The nanobody in this study covered a patch formed by a short strand, the end of a helix and the neighbouring loops of an archaeal transcription elongation factor.

Target sequence: MGRKRRKIIKRTPRPFPKVFSCPLCGATAVRVVHEKKSETATVTCGNCNASAEIPWYPAYSEVDVYTKWYDIVTRGEKPVEAGQG

Starting nanobody: DVQLVESGGGLVQPGGSLRLSCAASGRGASLYLMGWFRQAPGKEREFVVAITYGGRTYDAVSLEGRFTISRDNAKNTVYLQINSLRPEDTAVYYCASSNRVSYDDYTSESAFQYWGQGTLVTVSS

The two are predicted to dock like this:
């Protein structure tokens, strides 16, 4: 019987990555990634490969970016580029 | 991967009408942007119409409203109704689509990730 030897698992809580539902395919597979100092965040659905670059502003969170993307997709408005200047 | 299959092409008389269909299948076939391009013999491929998931449409102005796009999101299918056909509408019609939100003009090929094989529309002279 092929079993892994169980090691002591660290139990320090870590935040789970936030994953959102996709308005296009319905899967809970959307992630938002913002690299430090970037003017944009990247939205990607791991199921259907839907994606976008969404403007990132001070005090934004991943939920704010997801909400902006969700509105663009479902309402059909063209995105506004980040950081014009 | 997304596959796009066009249908509905054929031979029509001037003044006639034709309805093209494009069905999307495969992983990711619930597409944000779907549209139609065409390529007449000896010419570059050109934009015709596009529609977003939310139903907003983009039309080539030179086509004067003779081309109407619609989509059925439950079937992942887009339709092109072509009215008042003219000989210059003779072309291969390509379905195109994307599930990437792009800052590119939606009338540009660069806004589209997936392409069908095309369906021939011939308007008799």
């Amino acid at each position: 019987m092929g079993r892994k030897r169980r090691k002591i698992i660290k139990r320090t809580p870590r935040p789970f990555p936030k994953v959102f539902s996709c308005p296009l395919c319905g899967a809970t597979a959307v992630r938002v990634v913002h690299e430090k100092k970037s003017e944009t965040a990247t939205v990607t659905c791991g199921n259907c490969n839907a994606s976008a670059e969404i403007p990132w502003y001070p005090a934004y969170s991943e939920v704010d970016v997801y909400t902006k993307w969700y509105d663009i997709v479902t309402r059909g408005e063209k995105p506004v580029e980040a950081g014009q200047g | 991967d997304v596959q796009l299959v066009e249908s509905g092409g054929g031979l029509v008389q001037p003044g006639g009408s034709l309805r093209l269909s494009c069905a999307a299948s495969g992983r990711g076939a619930s597409l944000y942007l779907m549209g139609w391009f065409r390529q007449a013999p000896g010419k570059e491929r050109e934009f015709v119409v596009a529609i977003t998931y939310g139903g907003r449409t983009y039309d080539a102005v030179s086509l004067e409203g003779r081309f109407t796009i619609s989509r059925d999101n439950a079937k992942n299918t887009v339709y092109l109704q072509i009215n008042s056909l003219r000989p210059e509408d003779t072309a291969v019609y390509y379905c195109a689509s994307s599930n990437r939100v792009s800052y590119d003009d939606y009338t540009s090929e660069s806004a589209f990730q997936y392409w069908g094989q095309g369906t021939l529309v011939t308007v008799s002279s």

All structures and binding outcomes here were computed predictions, not measurements. Residues are numbered sequentially along each chain, without an antibody scheme. Each trial made substitutions in the parent sequence, the best binder design up to that point.

## Trial 1: S30D+Y53W+N99S

Relative to the parent sequence, S30D+Y53W+N99S was predicted to bind far worse. In the parent, binder S30 in CDR1 hydrogen-bonded to the backbone of target L24, and binder Y53 in CDR2 lay against that leucine. Binder N99 in CDR3 hydrogen-bonded to the backbones of target C48 and S51. The variant had no reliable pose, and no single substitution could be blamed.

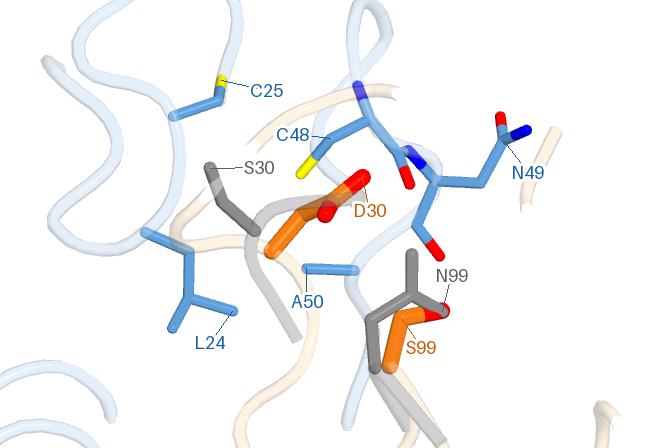
N99S and S30D, laid onto the parent's pose near target L24, C25 and C48, with old side chains gray, new ones orange and target residues blue. Throughout, dashed lines are the polar contacts of just the one model drawn; a bond that most other predictions lack is treated as absent in the text.

## Trial 2: Y32D+Y103F+D104P

Upon Y32D+Y103F+D104P, the complex was predicted to form far less readily. Binder Y32 had rested on target L24 and V73, while binder Y103 lay along target P79, V80 and E81 and hydrogen-bonded to the E53 backbone. Binder D104 only grazed target K78. No dependable pose emerged. Placing a charge against hydrophobic side chains may have been costly, as may proline's constraint on CDR3.

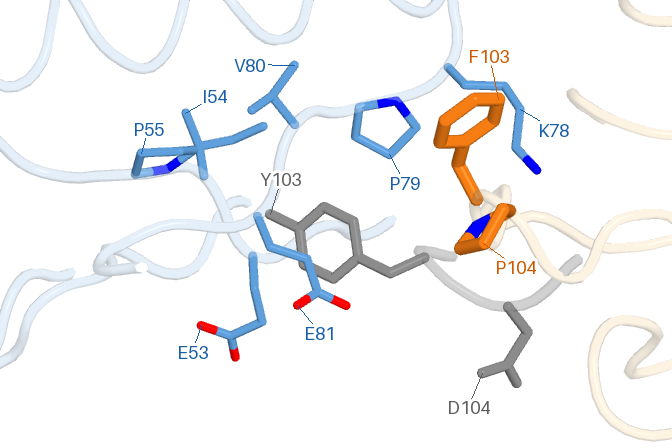
Y103F and D104P, laid onto the parent's pose beside target E53 and K78 to E81.

## Trial 3: S30G+L31S+N99L

Between the parent sequence and S30G+L31S+N99L, the better predicted binder was the variant. Binder L99 gave up asparagine's hydrogen bond to target C48 but packed against C48 and A50, keeping the backbone bond to S51. Binder G30 lost serine's bond to target L24, and position 31 remained peripheral.

Elsewhere, binder R27 lost its bond to target G46 and binder Y32 left L24, while binder Y53 and G54 gained packing and a backbone hydrogen bond, respectively, with target V73. The nanobody seemed to have settled toward the helix, though the credit could not be divided. All three substitutions were carried forward.

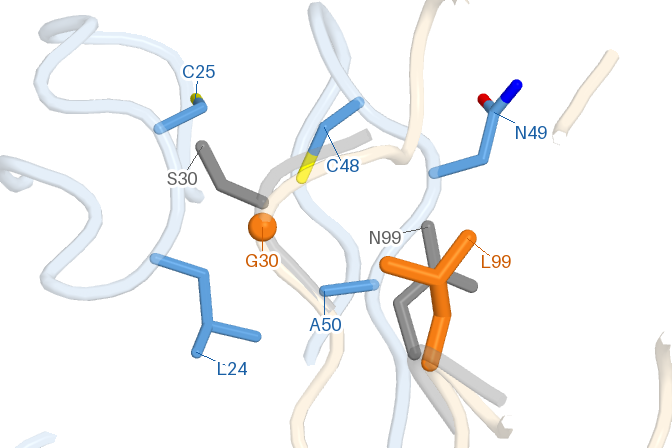
N99L and S30G beside target L24, C25, C48 and A50.

## Trial 4: Y53W+Y103M+Y106F

When Y53W+Y103M+Y106F was applied, contact with the target was expected to weaken greatly. Binder Y53 had bridged target L24 and V73 and hydrogen-bonded to the P23 backbone, and binder Y103 and Y106 both leaned on target P79. The variant could not be placed with confidence. Tryptophan may have been too bulky at position 53, but two other tyrosines had changed with it.

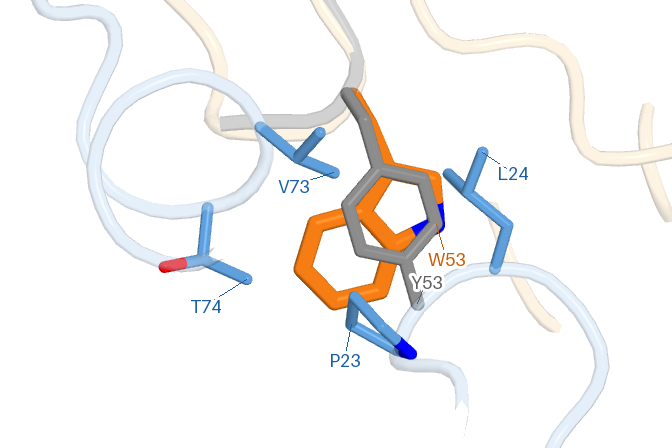
Y53W, laid onto the parent's pose near target P23, L24 and V73.

## Trial 5: T52I

Compared with the parent sequence, T52I was predicted to bind worse. Threonine at this CDR2 position had only brushed target G76, whereas isoleucine packed against it. The closer contact did not explain the decline, and the parent was retained.

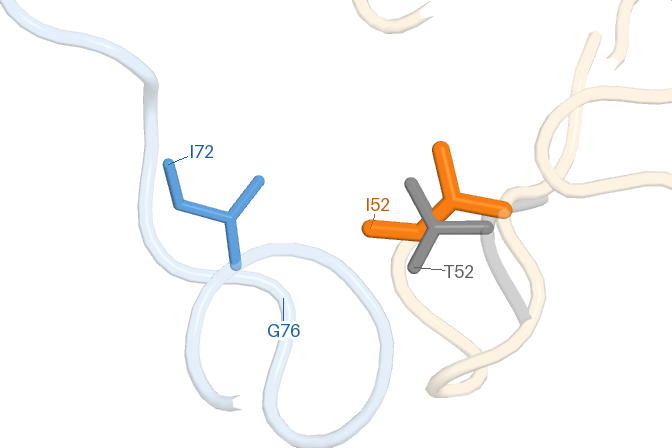
T52I beside target I72 and G76.

## Trial 6: R100Q+Y103R+Y106M

With R100Q+Y103R+Y106M, the modelled complex formed far less readily. Binder R100 had made only glancing contact with target S51, but the other two substitutions removed the rings lying on target P79. Aromatic rings stack well on proline, so their loss was a plausible cause, although no trustworthy pose was available to check.

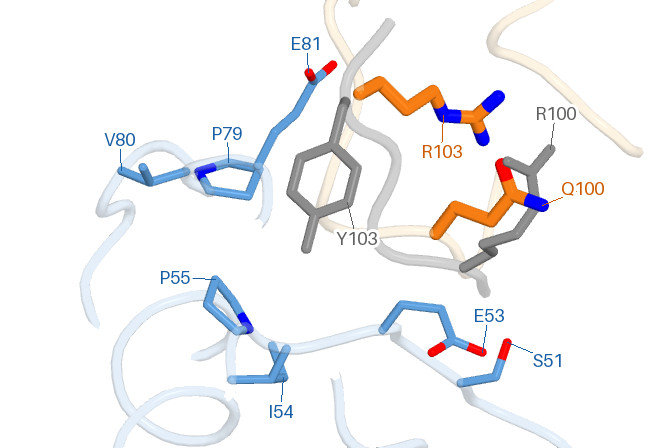
Y103R and R100Q, laid onto the parent's pose near target S51, E53 and P79 to E81.

## Trial 7: G30W+Y53I+S102W

Of the parent sequence and G30W+Y53I+S102W, the parent was by far the better predicted binder. Binder G30 and S102 had sat at the fringes of target L24 and P79, respectively, where tryptophan may not have fitted. Isoleucine at binder position 53 also lacked a hydroxyl to offer target P23. The variant found no convincing pose.

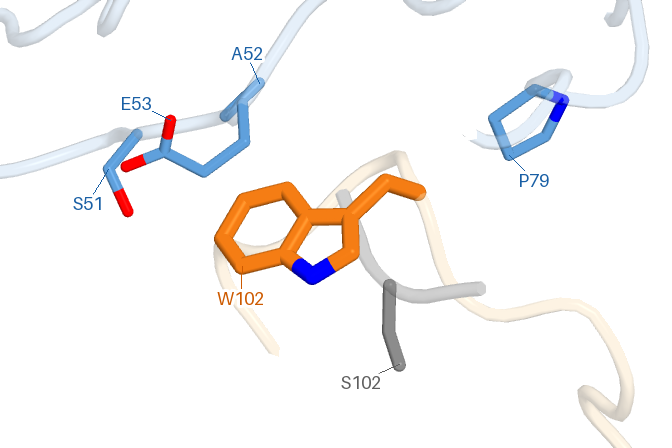
S102W, laid onto the parent's pose near target S51 to E53 and P79.

## Trial 8: G54A

Once G54A was made, contact with the target was expected to strengthen. Binder A54 kept glycine's backbone hydrogen bond to target V73 and added packing against T74 and R75, at the end of the helix. Binder R56 shifted from target G76 to K78, despite their like charges. The added methyl group likely filled a small gap, and it may also have steadied CDR2. G54A joined the parent sequence.

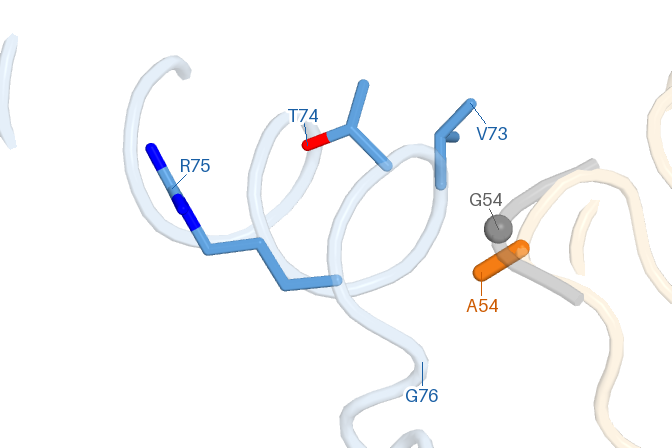
G54A beside target V73, T74, R75 and G76.

## Trial 9: Y32F

Relative to the parent sequence, Y32F was predicted to bind worse. Both rings packed against target I72 and V73, so the contacts offered no explanation. Because only the hydroxyl had been removed, it appeared to contribute something even beside this hydrophobic surface.

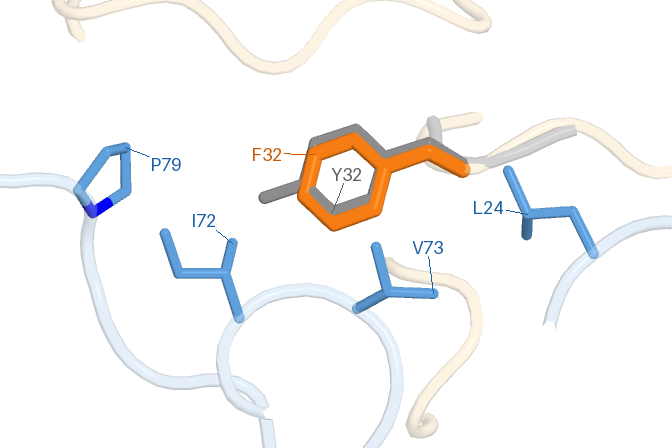
Y32F near target L24, I72, V73 and P79.

## Trial 10: R27K+G30E

Upon R27K+G30E, the complex was predicted to form much less readily. Binder R27 had lain against target N47, and binder G30 just reached target L24. Lysine preserved the charge at 27, whereas glutamate brought bulk and charge next to a leucine. That made G30E the likelier culprit, but neither was tested alone and the pose was unresolved.

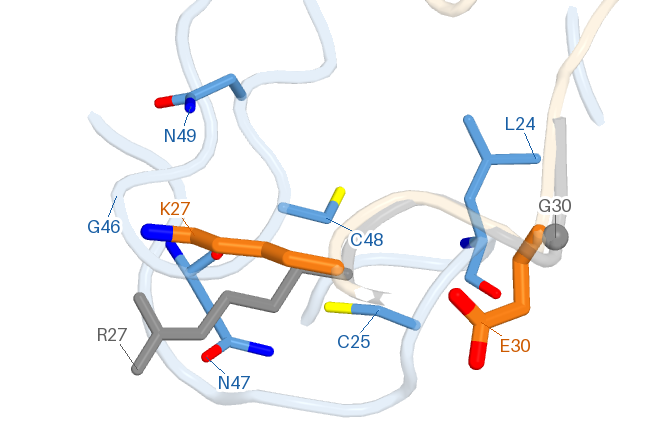
G30E and R27K, laid onto the parent's pose near target L24, C25 and G46 to N49.

## Trial 11: Y103H

Between the parent sequence and Y103H, neither was clearly the better predicted binder. Histidine still packed along target P79, V80 and E81, but lost both the packing and the hydrogen bond with target E53. This suggested that lying against the loop mattered more than reaching the strand. The parent kept its tyrosine.

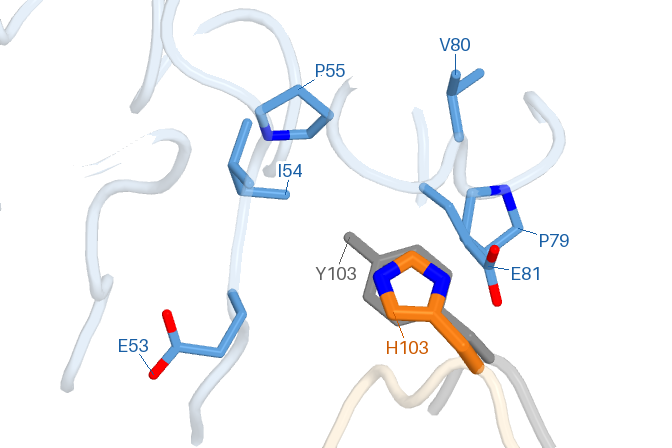
Y103H near target E53 and P79 to E81.

## Trial 12: T52I+D104E

When T52I+D104E was applied, contact with the target was expected to strengthen. Neither original residue had a stable contact in this parent. Binder I52 only skimmed target G76, and binder E104 made no lasting contact. Nearby, binder Y103 gained a hydrogen bond to the backbone of target V80 while losing its packing on E53, and the like-charge pairing of binder R56 with target K78 eased.

The benefit therefore looked indirect. T52I alone had been unfavorable, but before G54A was present, so either D104E or the changed background could have made the difference. Both substitutions were carried forward.

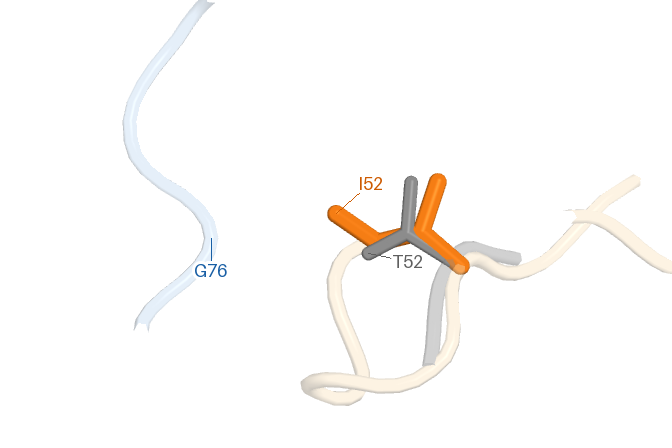
T52I beside target G76.

## Trial 13: Y32E+Y103S

Against the parent sequence, Y32E+Y103S was predicted to bind far worse. The nanobody moved to a different pose. Binder position 32 left target I72 and V73 for Y57 and Y60, hydrogen-bonding to Y60 and forming a salt bridge with K68. Binder position 103 abandoned the loop around target P79 and merely grazed P58. The new polar contacts apparently did not compensate for two lost rings.

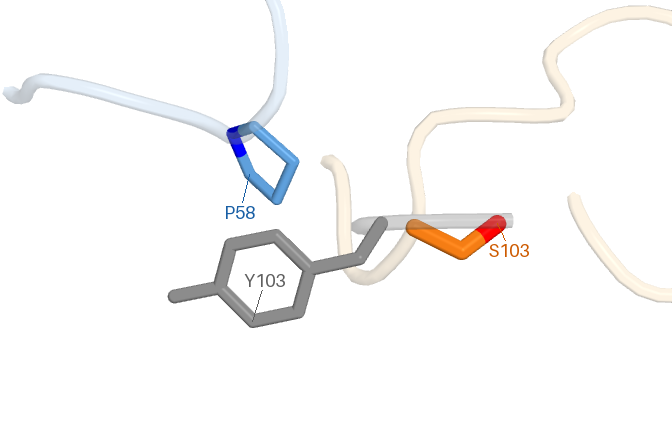
Y103S near target P58, with the parent laid onto the new pose.

## Trial 14: R27T+G28F+Y32W

With R27T+G28F+Y32W, the modelled complex formed far less readily. Binder R27 and G28 had only light contacts around target C48, while binder Y32 sat on target I72 and V73. Two larger side chains may have crowded CDR1, though the pose was too uncertain to tell.

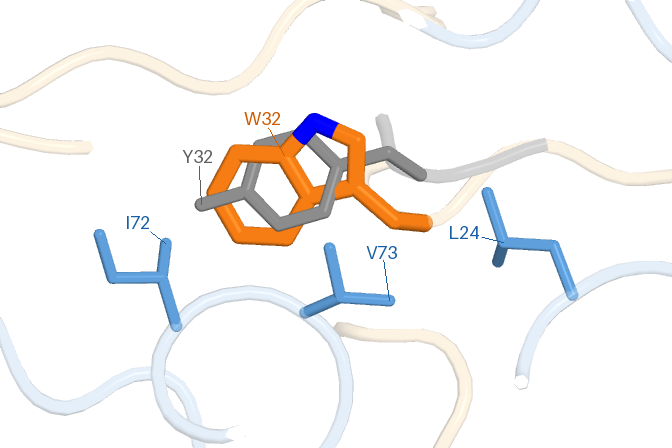
Y32W near target L24, I72 and V73.

## Trial 15: G28V+G30L+I52V

Of the parent sequence and G28V+G30L+I52V, the parent was predicted to be the much better binder. Binder G28, G30 and I52 had scarcely reached target C48, L24 and G76, respectively, yet the variant had no credible pose. The glycines may have allowed CDR1 a shape or close approach that branched side chains prevented.

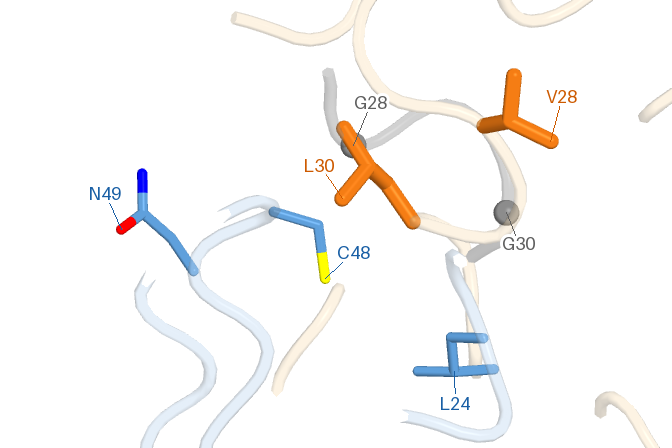
G28V and G30L, laid onto the parent's pose near target L24, C48 and N49.

## Trial 16: Y32H+L99F+Y103F

Once Y32H+L99F+Y103F was introduced, contact with the target was expected to weaken sharply. The pose changed, and the backbone bond from binder position 99 moved along the strand from target S51 to E53. Binder H32 left the helix and took over the bond to target S51, while binder F103 kept only marginal contact with target P79 and V80. This slip out of register probably cost the packing on both helix and loop.

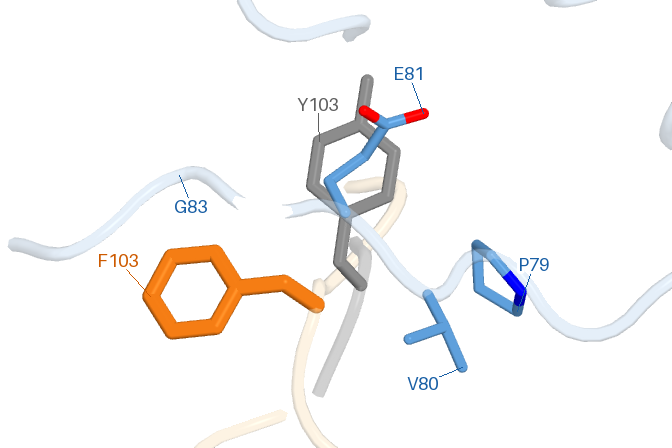
Y103F near target P79 to E81, with the parent laid onto the new pose.

## What this target wants from a binder

The best design came from trial 12 and carried S30G+L31S+T52I+G54A+N99L+D104E. It had a confidently modelled interface and was predicted to bind far better than the starting nanobody.

Final sequence: DVQLVESGGGLVQPGGSLRLSCAASGRGAGSYLMGWFRQAPGKEREFVVAIIYAGRTYDAVSLEGRFTISRDNAKNTVYLQINSLRPEDTAVYYCASSLRVSYEDYTSESAFQYWGQGTLVTVSS

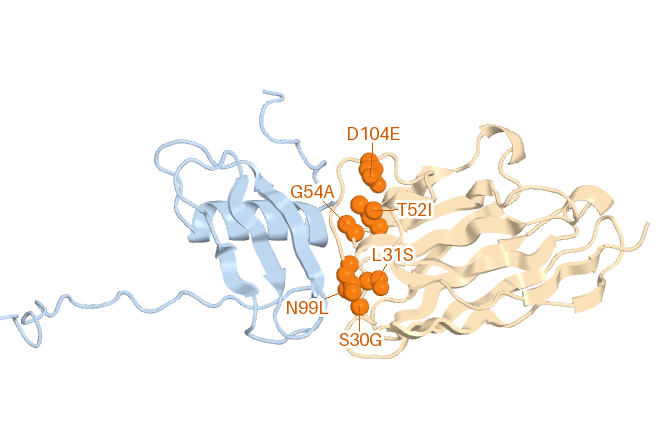
The final complex, with the target pale blue, the binder pale orange and side chains that differ from the start as orange spheres.

The predictions favored a CDR3 that paired its backbone with target S51, using modest hydrophobic side chains: binder L99 against target A50, and binder V101 against target A52, I72 and P79. Binder position 103 suited a ring with a polar group, tyrosine or histidine, lying along target P79 to E81.

Around the helix, they favored tyrosine over phenylalanine at binder position 32, on target I72 and V73, and alanine over glycine at 54, against target R75. Binder Y53 spanned target L24 and V73 while bonding to the P23 backbone, and binder R56 bonded to the backbone of target G76 and lay against K78. Binder I52 and E104 were supported only as a pair.

The predictions argued against bulky or acidic residues at binder positions 28 and 30, acidic residues at 32, and replacing Y53 or removing the ring at 103. Those warnings all came from combined substitutions, so each was less certain than a result from a single change.